The target was a DUF721 domain-containing protein from Bacteroidia: MRRSNTQNLGQLLKDFVRDQRIDGKMKELEVVGHCQEMLGQTMGRYLRHISVKDGVLYLDLESSVVRSELMMLREELRARLNEKMGEEVIRKVVLR

The starting antibody Fv had a heavy chain (HC) and a light chain (LC), each numbered sequentially: VH: EVQLQQSGPELVKPGASVKISCKTSGYTFTSGNMYWVKQSLGKSLEWIGGNIIVDDETTYKQFFKGKATLTVDKSSSTAYMELRSLTSEDSAVYYCARAHLLNGGAMDFWGQGTSVTVSS VL: DIVMTQSQKFMSTSVGDRVSVTCKSSQNVGRYLAWYQQKPGQSPKALIYSADTRFSGVPDHFTGSGSGTDFTLTISNVQSADLAEYFCQQYNSLPYTFGGGTKLEIK

Modelled complex:
């Protein structure tokens, strides 16, 4: 062994941490895409912005009537998104 | 359980009008949109239009503007389609179908259908 | 209007077989594609939405796939109860449109 295995292990750990962060971002983008597909054209036109942070899905809506109705569907939306992902990615849905 | 119960068959003369009802139960009426679909004998399904119930909007396929009038009564959770100036080309089975707000535009529950026969 | 084409009008198969029903759209519809089953004398029943997502209660031997313009409904291990007509539907753009249907016959 010419070079220290500590140096190689340090680089492998850094690569692993970066790969885990990239995978997390990819899952967030995937769940956003699924949400947009579920809402379709009819509800999607009221959707100003959609984002995910720390397992929380944020929906910014331009209609108080649509927001009130989707408020009643938050748990169903969360459950469908997690089922589509095959894991518990979304723990909470927030409508703004 | 979600149910869509349509009014019974209609046998009518050319030029008449009919009004088909679609009474819903087992869900919150505003949590889905209501669409109407025509199926002529030996033919495919044709989308007529529907009510975007949550925001009181109505949409029609262009061909059906002036032929069909789509309304809802939220207090009775019932959708209606009136067909006017009937001809033999209007003879078909007509379905109401719900599209849950989380299904985008795909129809998850269908009524049993209403047969309309326009006799010459 | 977006034209939905199901090129196979009739398909004949045997119990236990695997069949694929195809659907093509005249324009890109993304993943806004549904499949319906209509048994003789009955109203349509929902099978698939978002191209590949089964509605609740739909058996897992129904599988949807595709995106854009080319879509497939696969029925694996066909059963006698699968005797029906199958329709695709796009919901990307108004007016929504259906394919012409594919009748599946069981020998």
């Amino acid at each position: 062994m010419r070079r220290s295995n500590t140096q190689n292990l340090g680089q492998l750990l850094k690569d692993f941490v970066r790969d885990q962060r990239i995978d997390g971002k990819m899952k967030e983008l995937e769940v956003v895409g699924h949400c947009q597909e579920m809402l379709g054209q009819t509800m999607g036109r009221y959707l100003r912005h959609i984002s995910v942070k720390d397992g929380v899905l944020y929906l910014d809506l331009e209609s108080s009537v649509v927001r009130s109705e989707l408020m009643m569907l938050r748990e169903e939306l969360r459950a469908r998104l997690n089922e589509k992902m095959g894991e518990e990615v979304i723990r909470k849905v927030v409508l703004r | 359980e979600v149910q869509l119960q349509q009014s019974g068959p209609e046998l009518v003369k050319p030029g008449a009008s009919v009004k088909i009802s679609c009474k819903t139960s087992g869900y919150t009426f505003t949590s889905g949109n209501m669409y109407w679909v025509k199926q002529s004998l030996g033919k495919s399904l044709e989308w007529i239009g529907g009510n975007i119930i949550v925001d009181d909007e109505t949409t029609y396929k262009q061909f059906f503007k002036g032929k069909a009038t789509l309304t809802v009564d939220k207090s009775s959770s019932t959708a209606y389609m009136e067909l006017r100036s009937l001809t033999s080309e209007d003879s078909a089975v007509y379905y109401c179908a719900r599209a849950h707000l989380l299904n985008g535009g795909a129809m998850d529950f269908w009524g049993q259908g209403t047969s309309v026969t326009v006799s010459s | 209007d977006i034209v939905m084409t199901q090129s196979q009008k009739f398909m004949s198969t045997s119990v236990g077989d695997r069949v694929s029903v195809t659907c093509k759209s005249s324009q890109n519809v993304g993943r806004y594609l549904a499949w319906y089953q209509q048994k003789p004398g009955q109203s349509p029943k929902a099978l698939i939405y978002s191209a590949d997502t089964r509605f609740s209660g739909v058996p897992d031997h129904f599988t949807g796939s595709g995106s854009g313009t080319d879509f497939t409904l696969t029925i694996s291990n066909v059963q006698s109860a699968d005797l029906a007509e199958y329709f695709c539907q796009q919901y990307n753009s108004l007016p929504y449109t259906f394919g012409g249907g594919t009748k599946l016959e069981i020998k």

All structures and effects on binding described here were estimates from a prediction model, and none was measured.

Replacing Y with V at LC position 32, in CDR-L1, raised computed binding. The tyrosine had rested against target E37, which the smaller valine only grazed, and neighbouring LC R31 lost its packing and salt bridge with that same glutamate. In exchange, HC N33 gained a hydrogen bond to target T42, and LC L94 a backbone hydrogen bond to target Q41. Removing the bulky ring may have let the antibody settle more favorably against this helix. The mutant became the parent sequence.

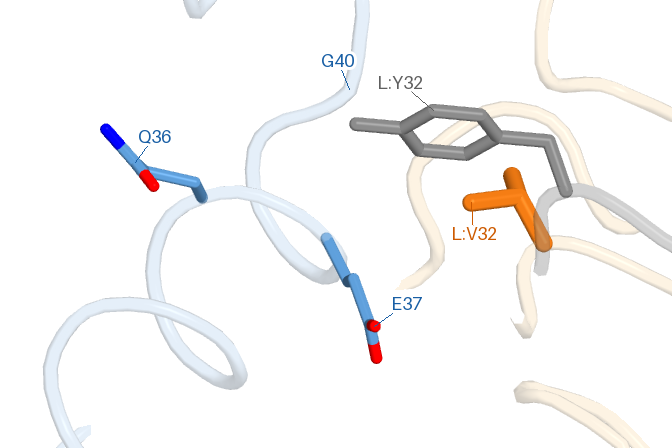
Y to V at LC position 32 beside target Q36, E37 and G40, with the old side chain gray, the new one orange and the target's residues blue. Only one of the repeated predictions is pictured each time, with dashes for its possible hydrogen bonds; the description keeps to bonds found in a majority of the models.

With S changed to K at HC position 31, in CDR-H1, computed binding went down. The serine had made a backbone hydrogen bond to target E69. Lysine instead formed a salt bridge with E69 and laid its long side chain against target M72 and L73. These contacts looked chemically reasonable and did not explain the decline. The parent kept its serine.

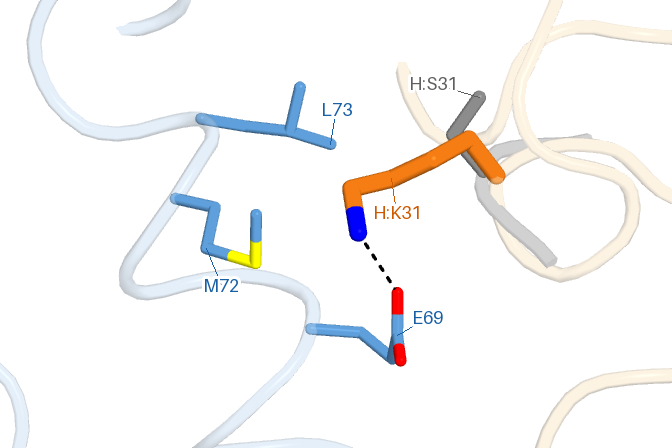
S to K at HC position 31, with target E69, M72 and L73.

The replacement of S by A at LC position 50, in CDR-L2, lowered computed binding. Serine had brushed target E37 and K84, while alanine, lacking the hydroxyl, brushed only K84. LC R31 recovered its packing and salt bridge with target E37, but HC N33 lost its hydrogen bond to target T42. A small polar group may have suited these charged surroundings better, and serine was retained.

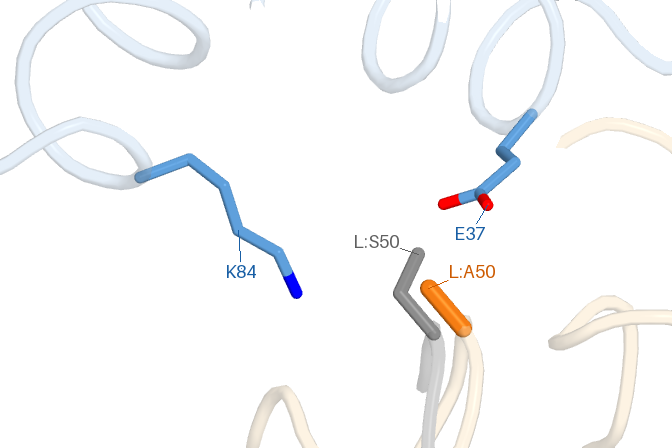
S to A at LC position 50, with target E37 and K84.

A mutant carrying S to R at HC position 31 left computed binding about the same. Arginine traded the serine's backbone hydrogen bond to target E69 for a salt bridge, and it leaned on target M72. Neither arginine nor lysine had therefore improved on serine, perhaps because ordering a long, flexible side chain cost as much as the ion pair returned, or more. The parent sequence was unchanged.

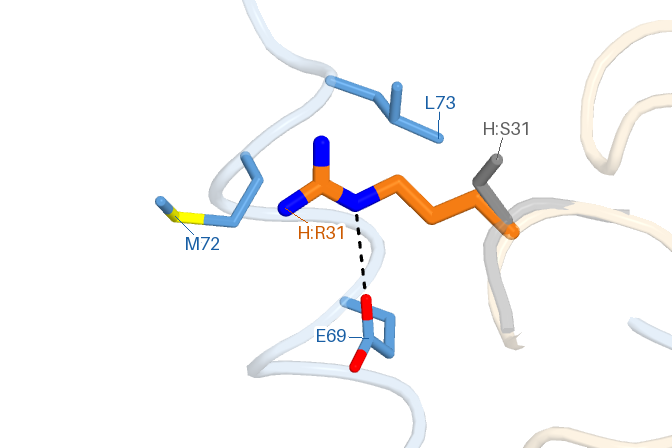
S to R at HC position 31, with target E69, M72 and L73.

Two CDR-H3 replacements, L to H at HC position 101 and G to L at HC position 104, together brought computed binding down. HC L101 had nestled against target M43, E69 and L73, and HC G104 had shared a hydrogen bond with target M38, backbone to backbone. The mutant bound in a different pose, with the histidine making no lasting contact and the new leucine lying against target E30. Either the loss of a hydrophobic anchor or the added bulk could have been responsible. Neither replacement was kept.

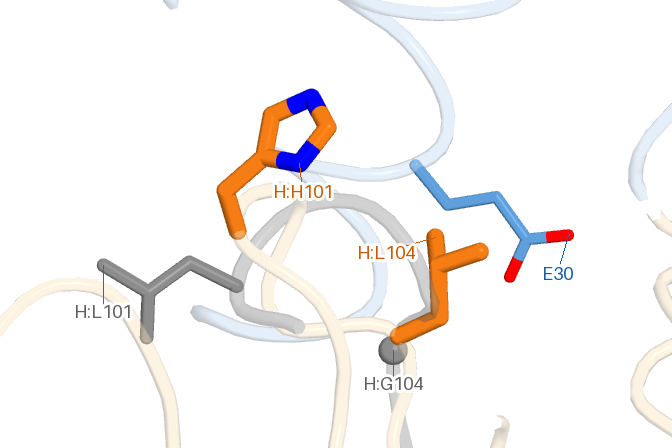
L to H at HC position 101 and G to L at HC position 104, with target E30 and the parent laid onto the mutant's pose.

When L was changed to E at LC position 94, in CDR-L3, computed binding held roughly level. The backbone hydrogen bond to target Q41 survived, and the glutamate added a salt bridge with target R45. However, HC E57 lost its own bridge to R45, so the arginine had in effect switched partners. HC N33 also let go of target T42 and HC V54 of target M43, while LC R31 again packed and paired with target E37. Gains and losses apparently cancelled, and leucine stayed.

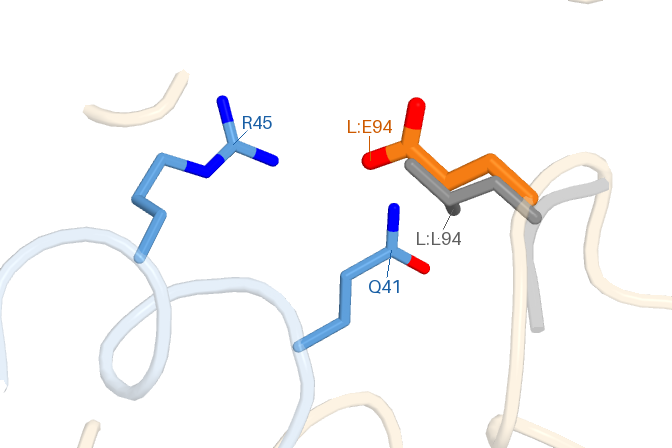
L to E at LC position 94, with target Q41 and R45.

Changing G to W at HC position 104 sent computed binding down sharply. The glycine had hydrogen-bonded to the backbone of target M38, whereas the mutant could not be placed on the target with any confidence. Such a close approach between main chains probably left no room for an indole ring, or indeed for the leucine tried earlier. Glycine was retained.

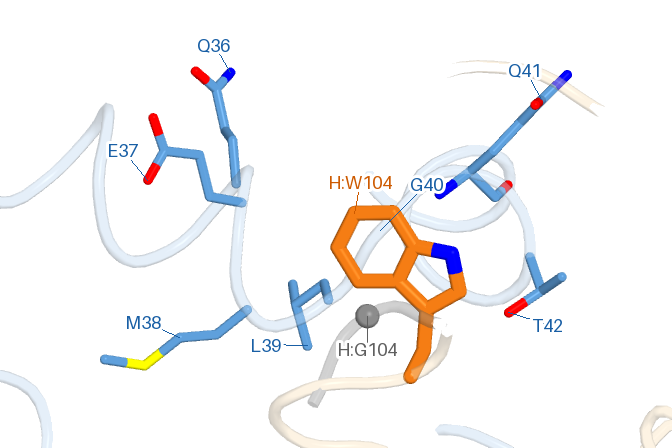
G to W at HC position 104, with the mutant laid onto the parent's pose beside target Q36 through T42.

The next mutant combined T to N at HC position 28, in CDR-H1, with N to W at HC position 103, in CDR-H3, and its computed binding fell steeply. In the parent, HC T28 had only skimmed target E69, while HC N103 had hydrogen-bonded to target R80. No reliable pose emerged. Exchanging an arginine's small polar partner for a large aromatic ring seemed the likelier cause, although the two effects were not separated. The parent sequence stood.

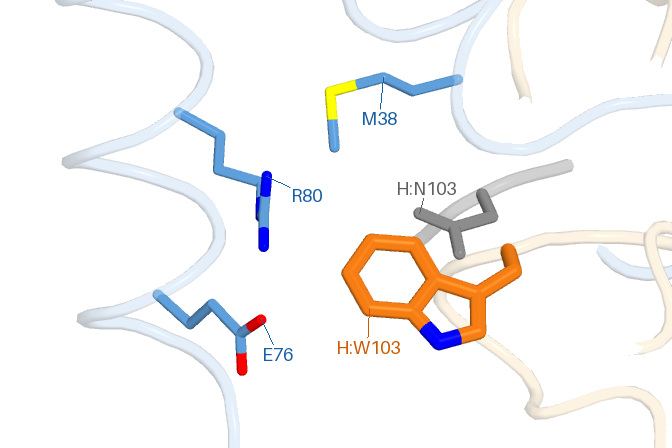
N to W at HC position 103, with target M38, E76 and R80.

After S replaced H at HC position 100, in CDR-H3, computed binding dropped by a wide margin. The histidine ring had lain against target L73, and without it the model settled on no dependable arrangement. Serine was presumably too small to cover the leucine, or to support the loop that presented HC L101 and L102 to the same surface. Histidine remained.

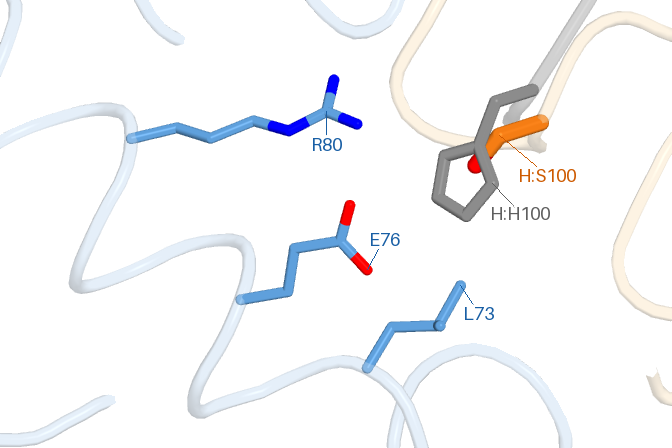
H to S at HC position 100, with target L73, E76 and R80.

Pairing N to R at HC position 33 with Y to W at HC position 35, both in CDR-H1, produced a large fall in computed binding. HC N33 had hydrogen-bonded to target T42, which HC Y35 touched lightly. The mutant's position on the target was uncertain. Both new side chains were larger and may have crowded the threonine, but neither could be blamed alone, and both were discarded.

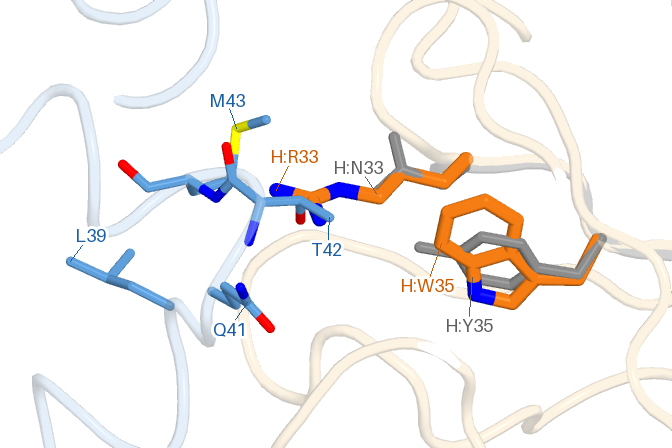
N to R at HC position 33 and Y to W at HC position 35, with the mutant laid onto the parent's pose beside target L39, Q41, T42 and M43.

For S to G at LC position 93, in CDR-L3, computed binding went down. Both residues made only a glancing contact with target Q41, so the contacts offered no explanation. Glycine might have loosened the loop next to the backbone hydrogen bond made by LC L94. Serine was kept.

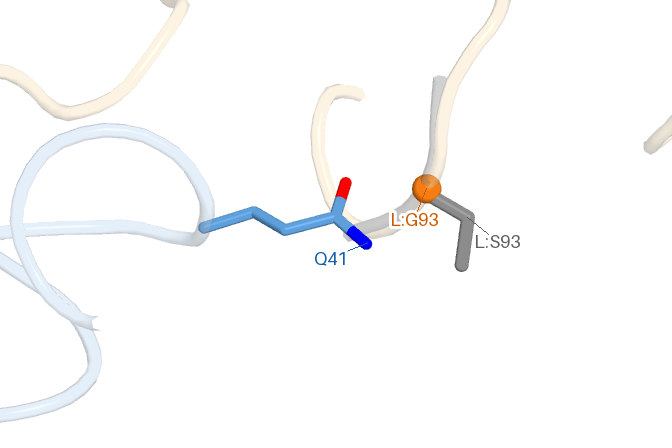
S to G at LC position 93, with target Q41.

A mutant with T to N at HC position 28 and A to S at HC position 99, in CDR-H3, showed a rise in computed binding. The asparagine lightly touched target E69, as threonine had, and also reached target M72. Neither residue at HC position 99 held a steady target contact. Nearby, HC S31 gained a further hydrogen bond to target E69, suggesting a better fit of CDR-H1 around the carboxylate. The credit could not be divided, and both replacements entered the parent sequence. The rise also cast more suspicion on the tryptophan previously paired with HC N28.

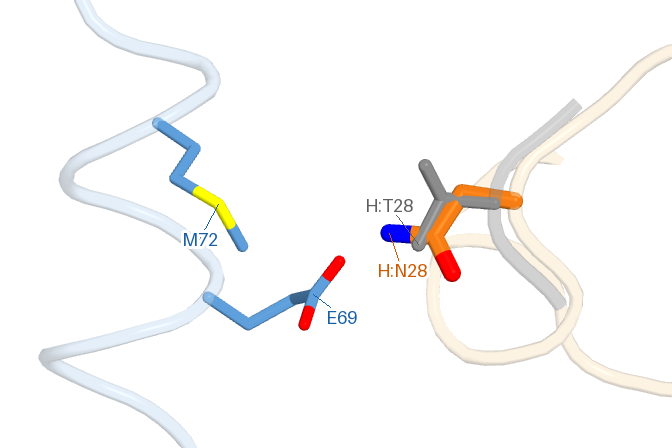
T to N at HC position 28, with target E69 and M72.

The replacement of D by T at HC position 55, in CDR-H2, moved computed binding up. Aspartate had formed a salt bridge with target R45 and had both hydrogen-bonded to and packed against target Y46. Threonine kept only the packing, so the contacts alone did not account for the gain. With HC E57 already serving R45, a second carboxylate may have been dispensable, and a neutral side chain would have been cheaper to strip of water beside the aromatic ring. This mutant became the parent sequence.

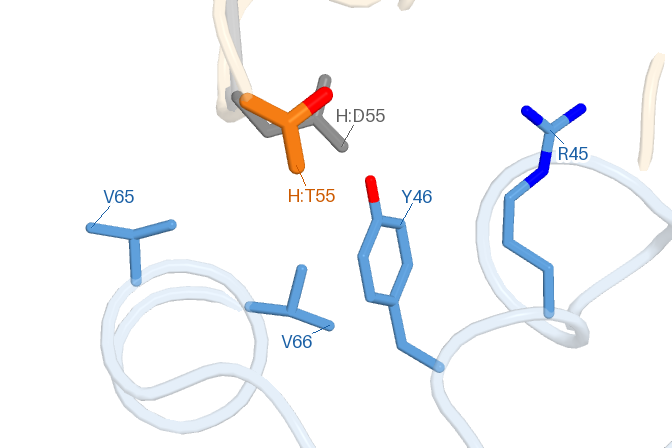
D to T at HC position 55, with target R45, Y46, V65 and V66.

Changing S to T at LC position 93 made little difference to computed binding. Threonine, like serine, just reached target Q41. LC R31 gained a hydrogen bond to target H34 and a salt bridge with target E37, without evident benefit. LC position 93 thus seemed to accept either small hydroxyl-bearing residue more readily than glycine. The parent was left as it was.

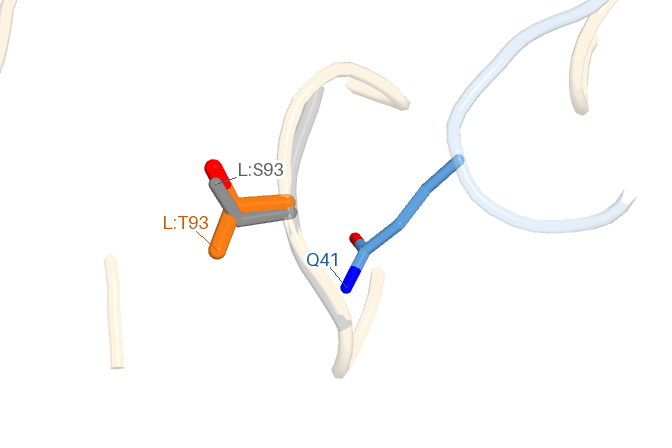
S to T at LC position 93, with target Q41.

With S to T at HC position 31 and G to S at HC position 104, computed binding declined. HC S31 had hydrogen-bonded to target E69 through both backbone and side chain, but threonine made no persistent contact. The new HC S104 lay against target M26, giving up the glycine's backbone bond to target M38. The pose shifted, breaking the hydrogen bonds from HC N33 to target T42 and from HC N103 to target R80. Even modest added bulk may have been too much at one or both positions, and neither replacement was adopted.

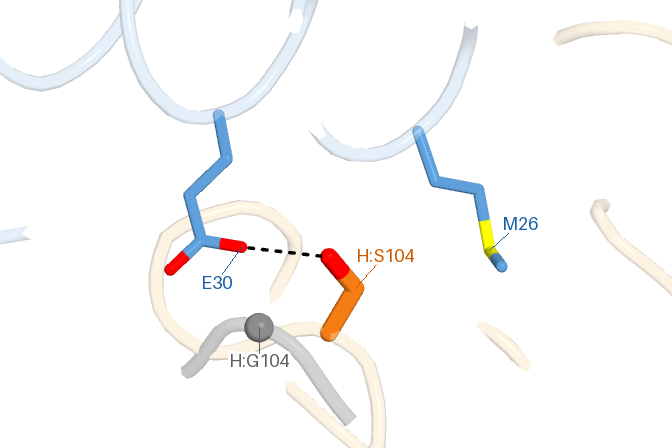
G to S at HC position 104, with target M26 and E30 and the parent laid onto the mutant's pose.

Replacing V with K at LC position 32 drove computed binding far down. Valine had sat at the edge of target E37, but the lysine did not pair with that glutamate. It formed a salt bridge with target E30 in a different pose. A compact, uncharged residue apparently suited this position better than either a long cation or the original aromatic ring, and valine stayed.

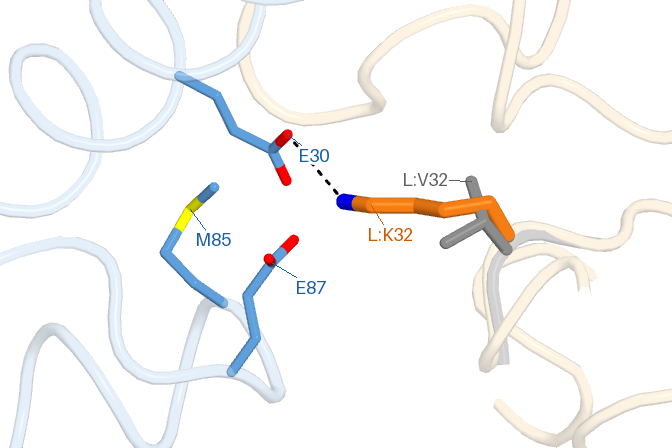
V to K at LC position 32, with target E30, M85 and E87 and the parent laid onto the mutant's pose.

A mutant with L to K at HC position 102, in CDR-H3, lost a great deal of computed binding. The leucine had fitted against target L73, E76 and L77, with its backbone hydrogen-bonded to target R80. Lysine instead paired with target E37, and the antibody adopted another pose. A positive charge was probably unwelcome between two leucines and near an arginine, despite the adjacent glutamate. The replacement was dropped.

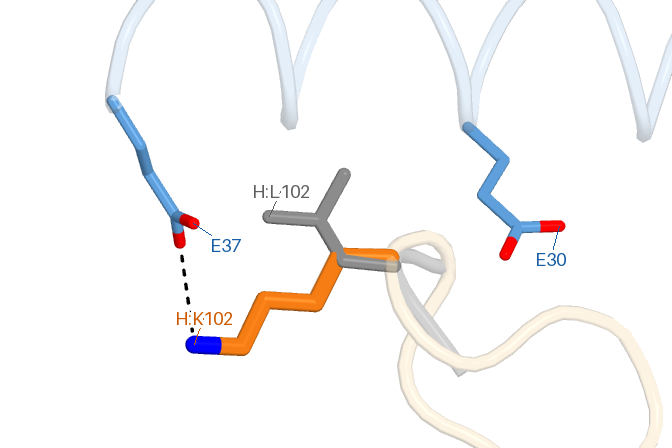
L to K at HC position 102, with target E30 and E37 and the parent laid onto the mutant's pose.

The best design carried Y to V at LC position 32, together with T to N at position 28, D to T at position 55 and A to S at position 99 of the HC. Its computed binding was far above that of the starting antibody, and its interface was predicted with confidence.

Its sequence was: VH: EVQLQQSGPELVKPGASVKISCKTSGYNFTSGNMYWVKQSLGKSLEWIGGNIIVTDETTYKQFFKGKATLTVDKSSSTAYMELRSLTSEDSAVYYCARSHLLNGGAMDFWGQGTSVTVSS VL: DIVMTQSQKFMSTSVGDRVSVTCKSSQNVGRVLAWYQQKPGQSPKALIYSADTRFSGVPDHFTGSGSGTDFTLTISNVQSADLAEYFCQQYNSLPYTFGGGTKLEIK

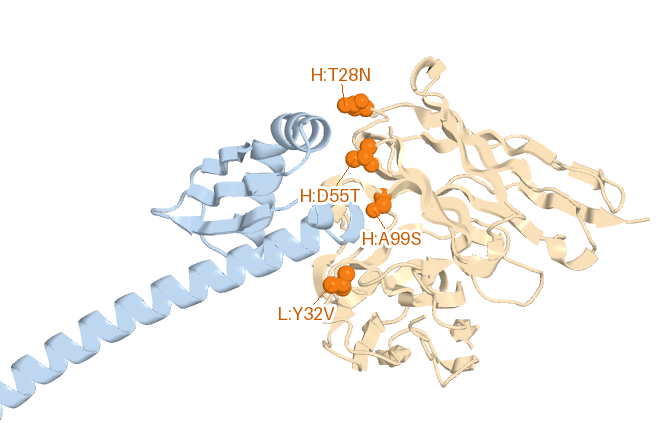
The whole final complex, with the target pale blue, the binder pale orange and the side chains that differ from the start as orange spheres.

The predictions favored an interface built around CDR-H3 and the target's hydrophobic helical surface. The ring of HC H100 and the nonpolar side chains of HC L101 and L102 covered target M43, L73 and L77, while HC N103 hydrogen-bonded to target R80. Glycine was preferred at HC position 104, against the backbone of target M38. In CDR-H2, HC I52 and V54 extended the nonpolar contact over target T42, M43 and V65, and neutral HC T55 rested on target Y46.

Around this core, the predictions favored small polar side chains. In the best design HC N28, T30 and S31 all hydrogen-bonded to target E69, and HC N33 to target T42. Salt bridges linked HC E57 to target R45 and LC D52 to target K84, with LC T53 also hydrogen-bonding to that lysine. The light chain did best with compact V32, a hydroxyl at positions 50 and 93, and the backbone of L94 bonded to target Q41.

The predictions argued against adding bulk near target M38 or T42, shrinking HC H100, and placing lysine at HC positions 31 or 102 or at LC position 32. No mutant that gained a salt bridge improved computed binding, whereas two of the improvements came with the loss of one. Close fit and neutral hydrogen bonds appeared to suit this target better than additional charge pairs.